Researcher: The site includes a glycine just past the end of a helix, with no side chain to shield its backbone. It belongs to a Myb-like domain-containing protein from Alphaproteobacteria, and the binder is an antibody Fv, numbered sequentially along each chain.

The target, possibly a single domain: MRSRYGKWSEEELKQLAAIVAAGYTPFRAAAKFKRSIESCRSQARKMGVPFENLQTKRRNILAKCAAAEKALAR

The starting Fv: VH: QVQLKQSGPGLVQPGGSLSITCTVSGFYLFVVNIHWVRQSPGKGLEWLGVIKSDGNSAYNTPFTSRLSINKDNSKSQVFFKMNSLQSNDTAIYYCARLGFGIYPAFEYWGQGTLVTVSA VL: DIQMTQSPVILSVSPGERVSFSCRASQSVSDKLHWYQQRTNGSPRLLIKYTSILESGIPSRFSGSGSGTDFTLSINSVESEDIADYYCQQTYSSPFTFGAGTKLELK

This is the structural model for those sequences.
């Protein structure tokens, strides 16, 4: 099936923002909207709600794990 | 790239009204909420309320009778209006936006609007 | 409303010293505790979100810890640019509330 081309509807934009807020990947957005991964990334950036990159996700996980380790060591 | 720009400072007489426009860029108002926070000598930083992406507003209890927050999505503008100002309402007023994702916090702030209420 | 209590009111330090800021909540805020820096004439700047997550662009000398009701912001080696007011804030329940702040100044 060919990826959708053209203007994003307001409902699609709201759903894309919800996907980003939930922490899902651009791949999941692409599958849902039948659009390219880059189309989903680009639209999220345009809306000011960009997908979080993998390096940032890893850093945040490590920060939460480090806090838990300190609490246990007390 | 995300920016929140506020209209300039105001001088308000006691009992008067305050209007501030927050103009946003780099995001769409129909997908995010805009919050308002003030900073005063007496009470420090104080959350005032929010205009949600869906257009509904919620206000901190002390302000419900005199605060109104509205927006125009197509103009990327949020309108803050507060009535019946008194001297203890002298403060810097900020519009602010949460960062997006699973760890939201107030990542983006306007430059602030100084409002002075003088006798 | 959840009360946020910061101590001390003022911290006076020399450059290079380690400093810690205390924030206590009147009831549990889980990990929804955030730290902001505010320089003279500036807007609040997010430093740490959700107790321990360093915001993008914030120097690694800043760190946060704690849970529930007791939270700490630390700077492991104070620089002159760190002279500012520091605020904690909870977003666990509405209304969101801030501490009264701690001023960091040089000796």
């Amino acid at each position: 099936m060919r990826s959708r081309y053209g203007k994003w509807s307001e409902e699609e934009l709201k759903q894309l923002a919800a996907i980003v807020a939930a922490g899902y990947t651009p791949f999941r957005a692409a599958a849902k909207f039948k659009r390219s991964i880059e189309s989903c990334r680009s639209q999220a950036r345009k809306m000011g709600v960009p997908f979080e990159n993998l390096q940032t996700k890893r850093r945040n996980i490590l920060a939460k794990c480090a806090a838990a380790e300190k609490a246990l060591a007390r | 790239q995300v920016q929140l720009k506020q209209s300039g400072p105001g001088l308000v007489q006691p009992g008067g009204s305050l209007s501030i426009t927050c103009t946003v860029s780099g995001f769409y108002l129909f997908v995010v909420n805009i919050h308002w926070v003030r900073q005063s000598p007496g009470k420090g930083l104080e959350w005032l309320g929010v205009i949600k992406s869906d257009g509904n507003s919620a206000y901190n209890t002390p302000f419900t009778s005199r605060l109104s927050i509205n927006k125009d999505n197509s103009k990327s503008q949020v309108f803050f209006k507060m009535n019946s100002l008194q001297s203890n309402d002298t403060a810097i007023y900020y519009c602010a936006r949460l960062g997006f994702g699973i760890y939201p916090a107030f990542e983006y702030w306007g430059q602030g609007t100084l409002v002075t209420v003088s006798a | 409303d959840i009360q946020m209590t910061q101590s001390p009111v003022i911290l006076s330090v020399s450059p290079g010293e380690r400093v810690s800021f205390s924030c206590r909540a009147s009831q549990s805020v889980s990990d929804k505790l955030h730290w902001y820096q505010q320089r003279t004439n500036g807007s609040p700047r997010l430093l740490i979100k959700y107790t321990s997550i360093l915001e993008s662009g914030i120097p690694s000398r800043f760190s946060g810890s704690g849970s529930g009701t007791d939270f700490t912001l630390s700077i492991n080696s104070v620089e002159s640019e760190d002279i500012a007011d520091y605020y904690c804030q909870q977003t666990y329940s509405s209304p969101f509330t801030f501490g009264a702040g701690t001023k960091l100044e040089l000796k």

What holds them together?

Modeller: Every structure and binding effect here is computed, not measured. That glycine, target G48, hydrogen-bonds through its backbone to VH G26 and R97. VH CDR-H1 and CDR-H3 cover a largely nonpolar patch including target L13, A17, A21 and M47, while VL meets the helix bearing target N60, A63 and K64.

Researcher: The first mutant pairs VH F106L with VL S52T. F106 has no steady target contact, and S52 hydrogen-bonds to the backbone of target A63. What happens?

Modeller: Computed binding goes up, and both mutations are kept. L106 makes no steady contact either, while T52 packs against A63. Threonine's extra methyl may suit that alanine, but neither mutation can be credited alone.

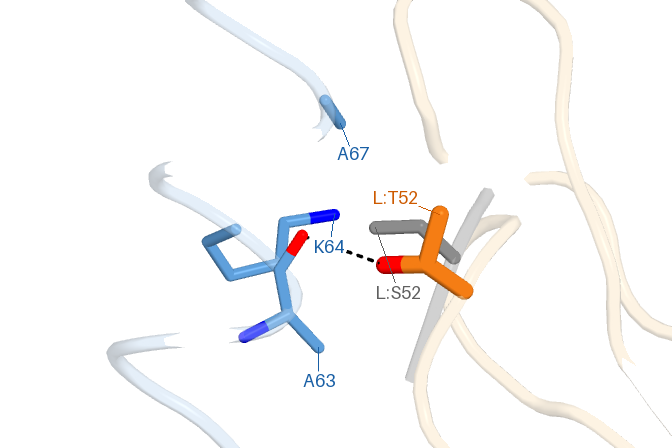
VL S52T beside target A63, K64 and A67, with the old side chain gray, the new one orange and the target blue. In every panel, a dashed line is a polar contact in that particular model; some don't hold up in repeat predictions, and the text doesn't count them.

Researcher: VH I102 rests on target A22. What about I102H?

Modeller: Against the best design so far, it is expected to hurt badly. Histidine hydrogen-bonds to the A22 backbone and touches target G23. That bond probably fails to repay the loss of a nonpolar side chain on alanine. I102 stays.

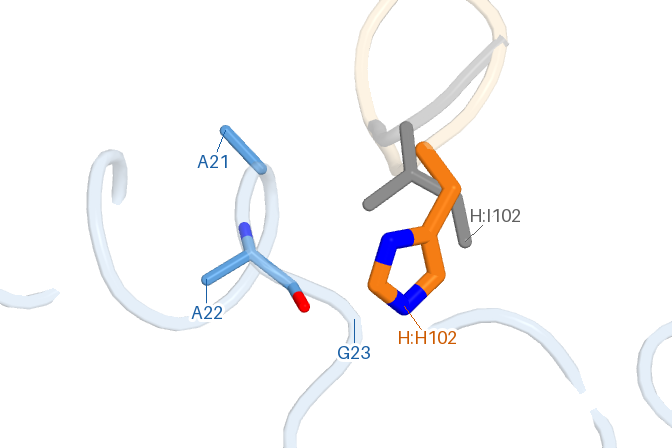
VH I102H with target A21, A22 and G23.

Researcher: Next come VH F100Y and VL L54F. F100 covers target A17, V20, A21 and V49, and L54 only grazes target R59.

Modeller: Computed binding drops sharply, so neither is kept. Y100 retains those contacts and hydrogen-bonds to the A17 backbone. F54 lies against target R59 and A63, and new backbone hydrogen bonds join it to target N60 and VL I58 to R59. However, VH Y28 loses target L13 and K46, and VL D31 loses its salt bridge to target K64. The added bulk at either position may shift the whole Fv.

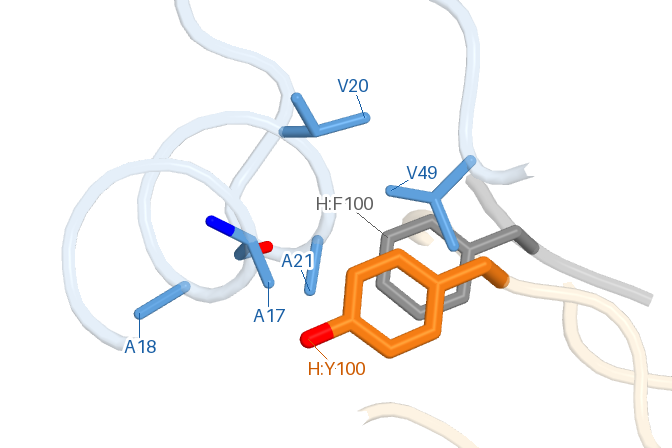
VH F100Y with target A17, A18, V20, A21 and V49.

Researcher: VL I53, in CDR-L2, lies against target N60 and K64. How does I53V fare?

Modeller: It is expected to hurt. Valine still meets N60 but loses K64. Isoleucine's extra carbon seems necessary to reach the lysine's aliphatic stem, so I53 remains.

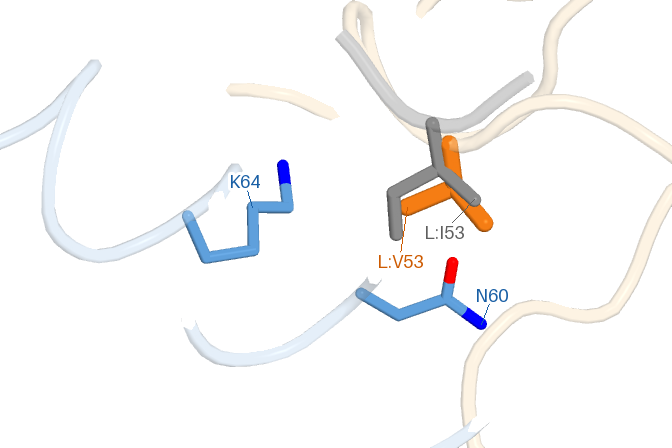
VL I53V with target N60 and K64.

Researcher: In CDR-H1, VH F30 sits on target E10, L13 and K14. And with F30L?

Modeller: Computed binding rises, making this the best design so far. Leucine touches the same residues, and neighbouring VH V31 gains target M47 and V49. The smaller side chain may let the loop settle closer.

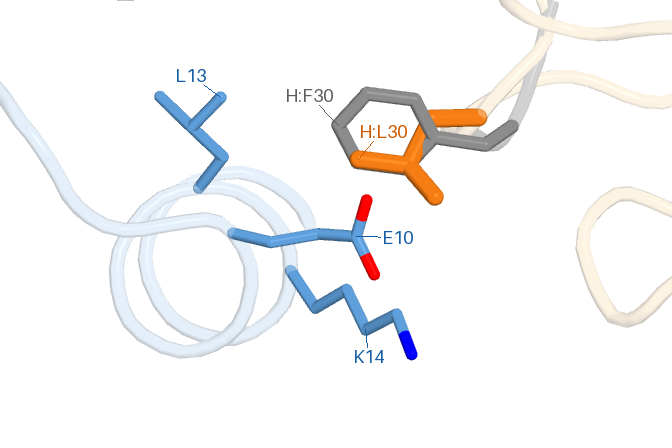
VH F30L with target E10, L13 and K14.

Researcher: VH F27 packs against target G48. What does F27Y do?

Modeller: Computed binding falls steeply, and the mutant is set aside. It has no reliably predicted arrangement on the target, so I can't describe new contacts. Perhaps the added hydroxyl fits poorly at the interface or within the loop.

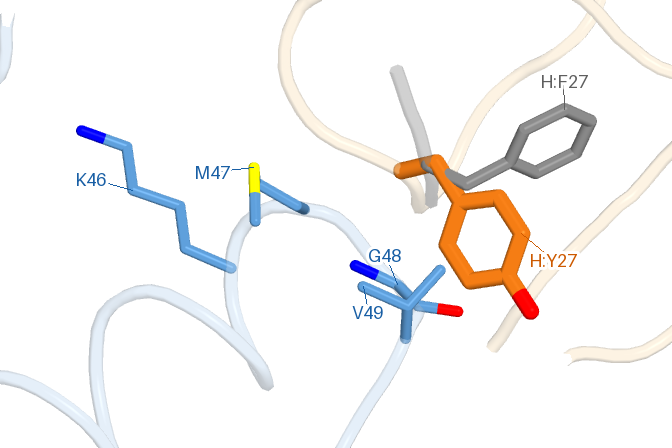
VH F27Y, laid onto the earlier design's pose, with target K46, M47, G48 and V49.

Researcher: Suppose VH Y103S accompanies VL I53V. Both original residues touch target K64, and I53 also touches N60.

Modeller: The pair is expected to hurt severely and is dropped. The mutant cannot be placed with confidence. Shortening both side chains plausibly uncovers the lysine's stem, though I53V is already unfavorable by itself and serine's share is uncertain.

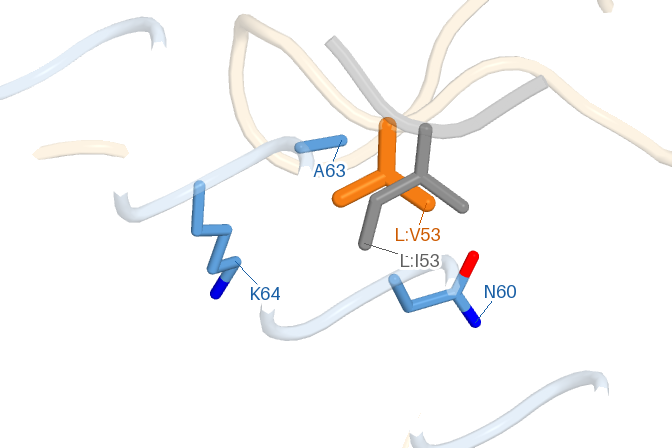
VL I53V with target N60, A63 and K64.

Researcher: What about VH Y28Q with VH L30N? Y28 contacts target L13, K46 and M47, with a backbone hydrogen bond to M47. L30 contacts target E10, L13 and K14.

Modeller: Computed binding goes far down, so Y28 and L30 stay. No trustworthy pose emerges. Polar amides are probably poor cover for L13 and M47, but the two effects can't be separated.

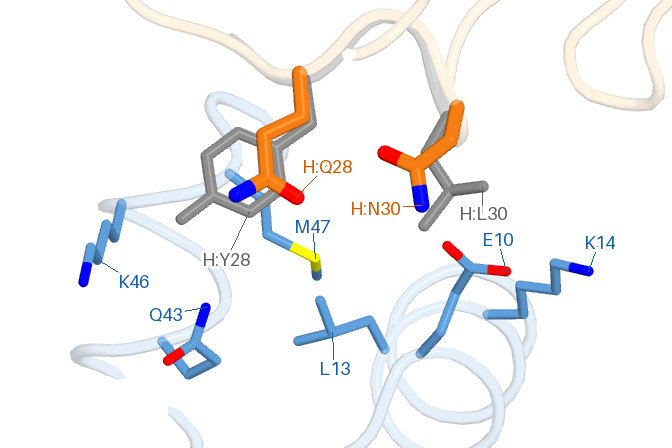
VH Y28Q and L30N, laid onto the earlier design's pose, with target E10, L13, K14, Q43, K46 and M47.

Researcher: Back in CDR-H3, VH F100 spans target A17, V20, A21 and V49. What is predicted for F100V?

Modeller: It is expected to help, and it joins the best design so far. Valine touches only A21 and V49. The shrinking footprint doesn't explain the gain, but a compact side chain may fit here with less strain.

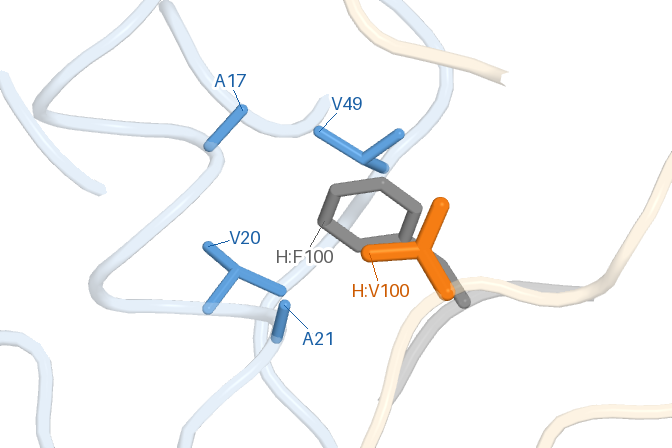
VH F100V with target A17, V20, A21 and V49.

Researcher: Next door, VH G101 just brushes target V20 and A21. How about G101P?

Modeller: Down goes computed binding, by a wide margin. Proline packs against A21, but VH V100 loses A21 and V49, and VH Y103 loses target K64. Proline's constrained backbone probably reshapes the loop, so glycine is retained.

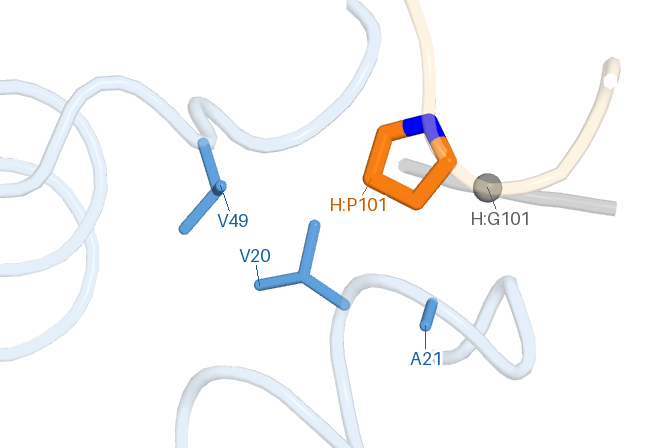
VH G101P with target V20, A21 and V49.

Researcher: Take VH F27L with VH V31N. F27 meets target G48, and V31 meets target A17, M47 and V49.

Modeller: Together they are expected to hurt greatly, and neither is adopted. The prediction settles on no dependable pose. Leucine lacks the flat ring that can lie against glycine, and asparagine brings polarity to a greasy patch. Either could be responsible.

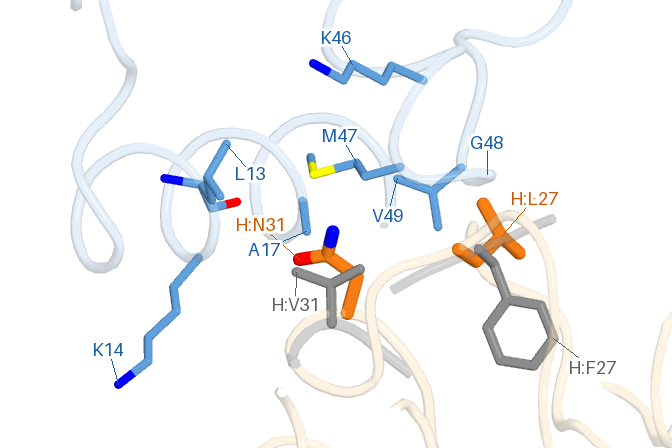
VH F27L and V31N, laid onto the earlier design's pose, with target L13, K14, A17, K46, M47, G48 and V49.

Researcher: VL V29, in CDR-L1, has no lasting target contact. Does V29I matter?

Modeller: Computed binding holds about level. Isoleucine doesn't engage the target either, which probably explains it. The mutation is not carried forward.

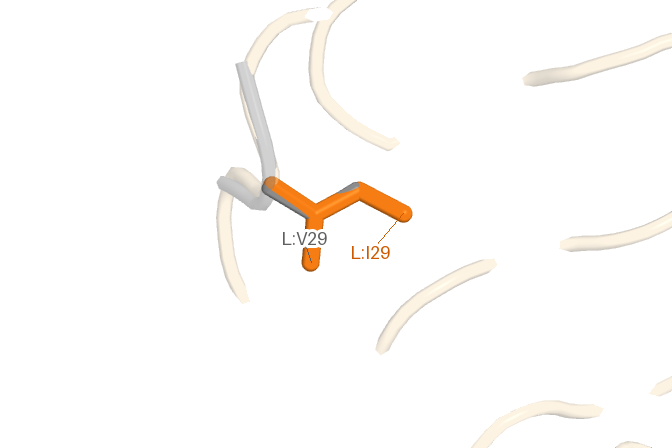
VL V29I, with no target residue close enough to draw.

Researcher: And VL V29I combined with VH I34V, another position without steady target contact?

Modeller: The pair is expected to make little difference and is left out. Both new residues remain off the interface, where such conservative swaps seem tolerated.

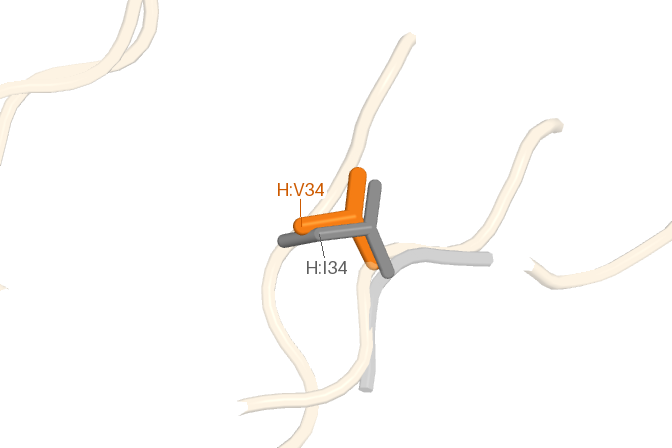
VH I34V, with no target residue close enough to draw.

Researcher: VL Y92, in CDR-L3, also lacks a consistent contact. What about Y92L?

Modeller: Computed binding is essentially unchanged. Leucine finds no steady partner, suggesting that this position contributes little to the interface. Y92 stays.

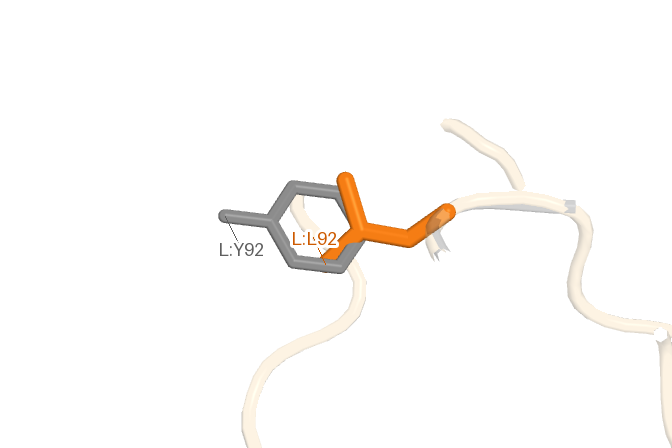
VL Y92L, with no target residue close enough to draw.

Researcher: VH V100 touches target A21 and V49. What follows from V100I?

Modeller: Computed binding goes down, so valine is kept. Isoleucine holds both contacts and adds target V20. Phenylalanine also reaches V20 and also trails valine, which suggests that this spot prefers a smaller side chain.

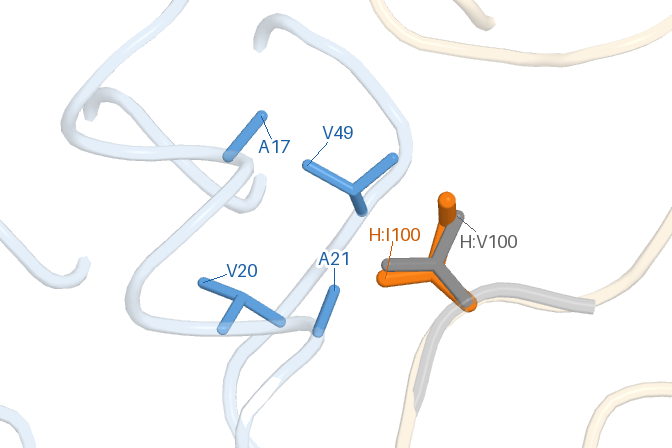
VH V100I with target A17, V20, A21 and V49.

Researcher: Which design is best overall?

Modeller: The one carrying VH F30L, F100V and F106L with VL S52T. Its computed binding is far above the starting design's, and its interface is predicted with confidence.

Its sequences: VH: QVQLKQSGPGLVQPGGSLSITCTVSGFYLLVVNIHWVRQSPGKGLEWLGVIKSDGNSAYNTPFTSRLSINKDNSKSQVFFKMNSLQSNDTAIYYCARLGVGIYPALEYWGQGTLVTVSA VL: DIQMTQSPVILSVSPGERVSFSCRASQSVSDKLHWYQQRTNGSPRLLIKYTTILESGIPSRFSGSGSGTDFTLSINSVESEDIADYYCQQTYSSPFTFGAGTKLELK

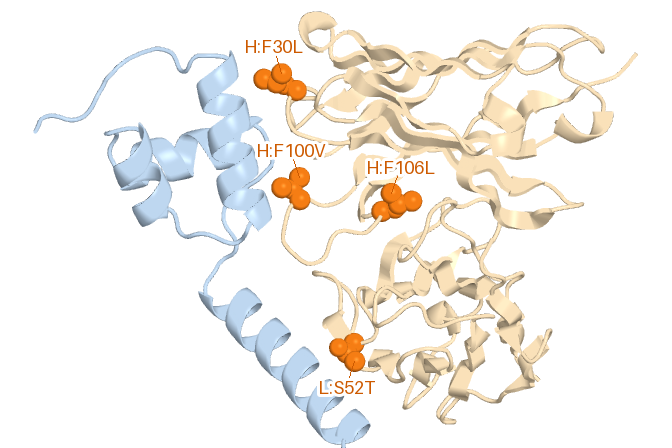
The final complex, with the target pale blue, the binder pale orange and side chains that differ from the start as orange spheres.

Researcher: So what does this target want from a binder?

Modeller: The predictions favor closely fitted, mostly nonpolar side chains. In VH CDR-H1, that means F27 against target G48, aromatic Y28 over target L13, K46 and M47, leucine at 30 beside L13, and V31 on target A17, M47 and V49. In CDR-H3, they favor compact valine at 100, glycine at 101 and isoleucine at 102 on target A22.

Target K64 is the other anchor, flanked by VH Y103 and VL I53, salt-bridged to VL D31 and held by a backbone hydrogen bond with VL Y50. That polar pairing persists in the best design, as does the bond from VH R97 to G48, though D31, Y50 and R97 are never varied.

The predictions disfavor polar replacements on the nonpolar patch, extra bulk at VH 100, proline at VH 101 and shorter side chains around K64. An added contact or hydrogen bond is no guarantee of better computed binding.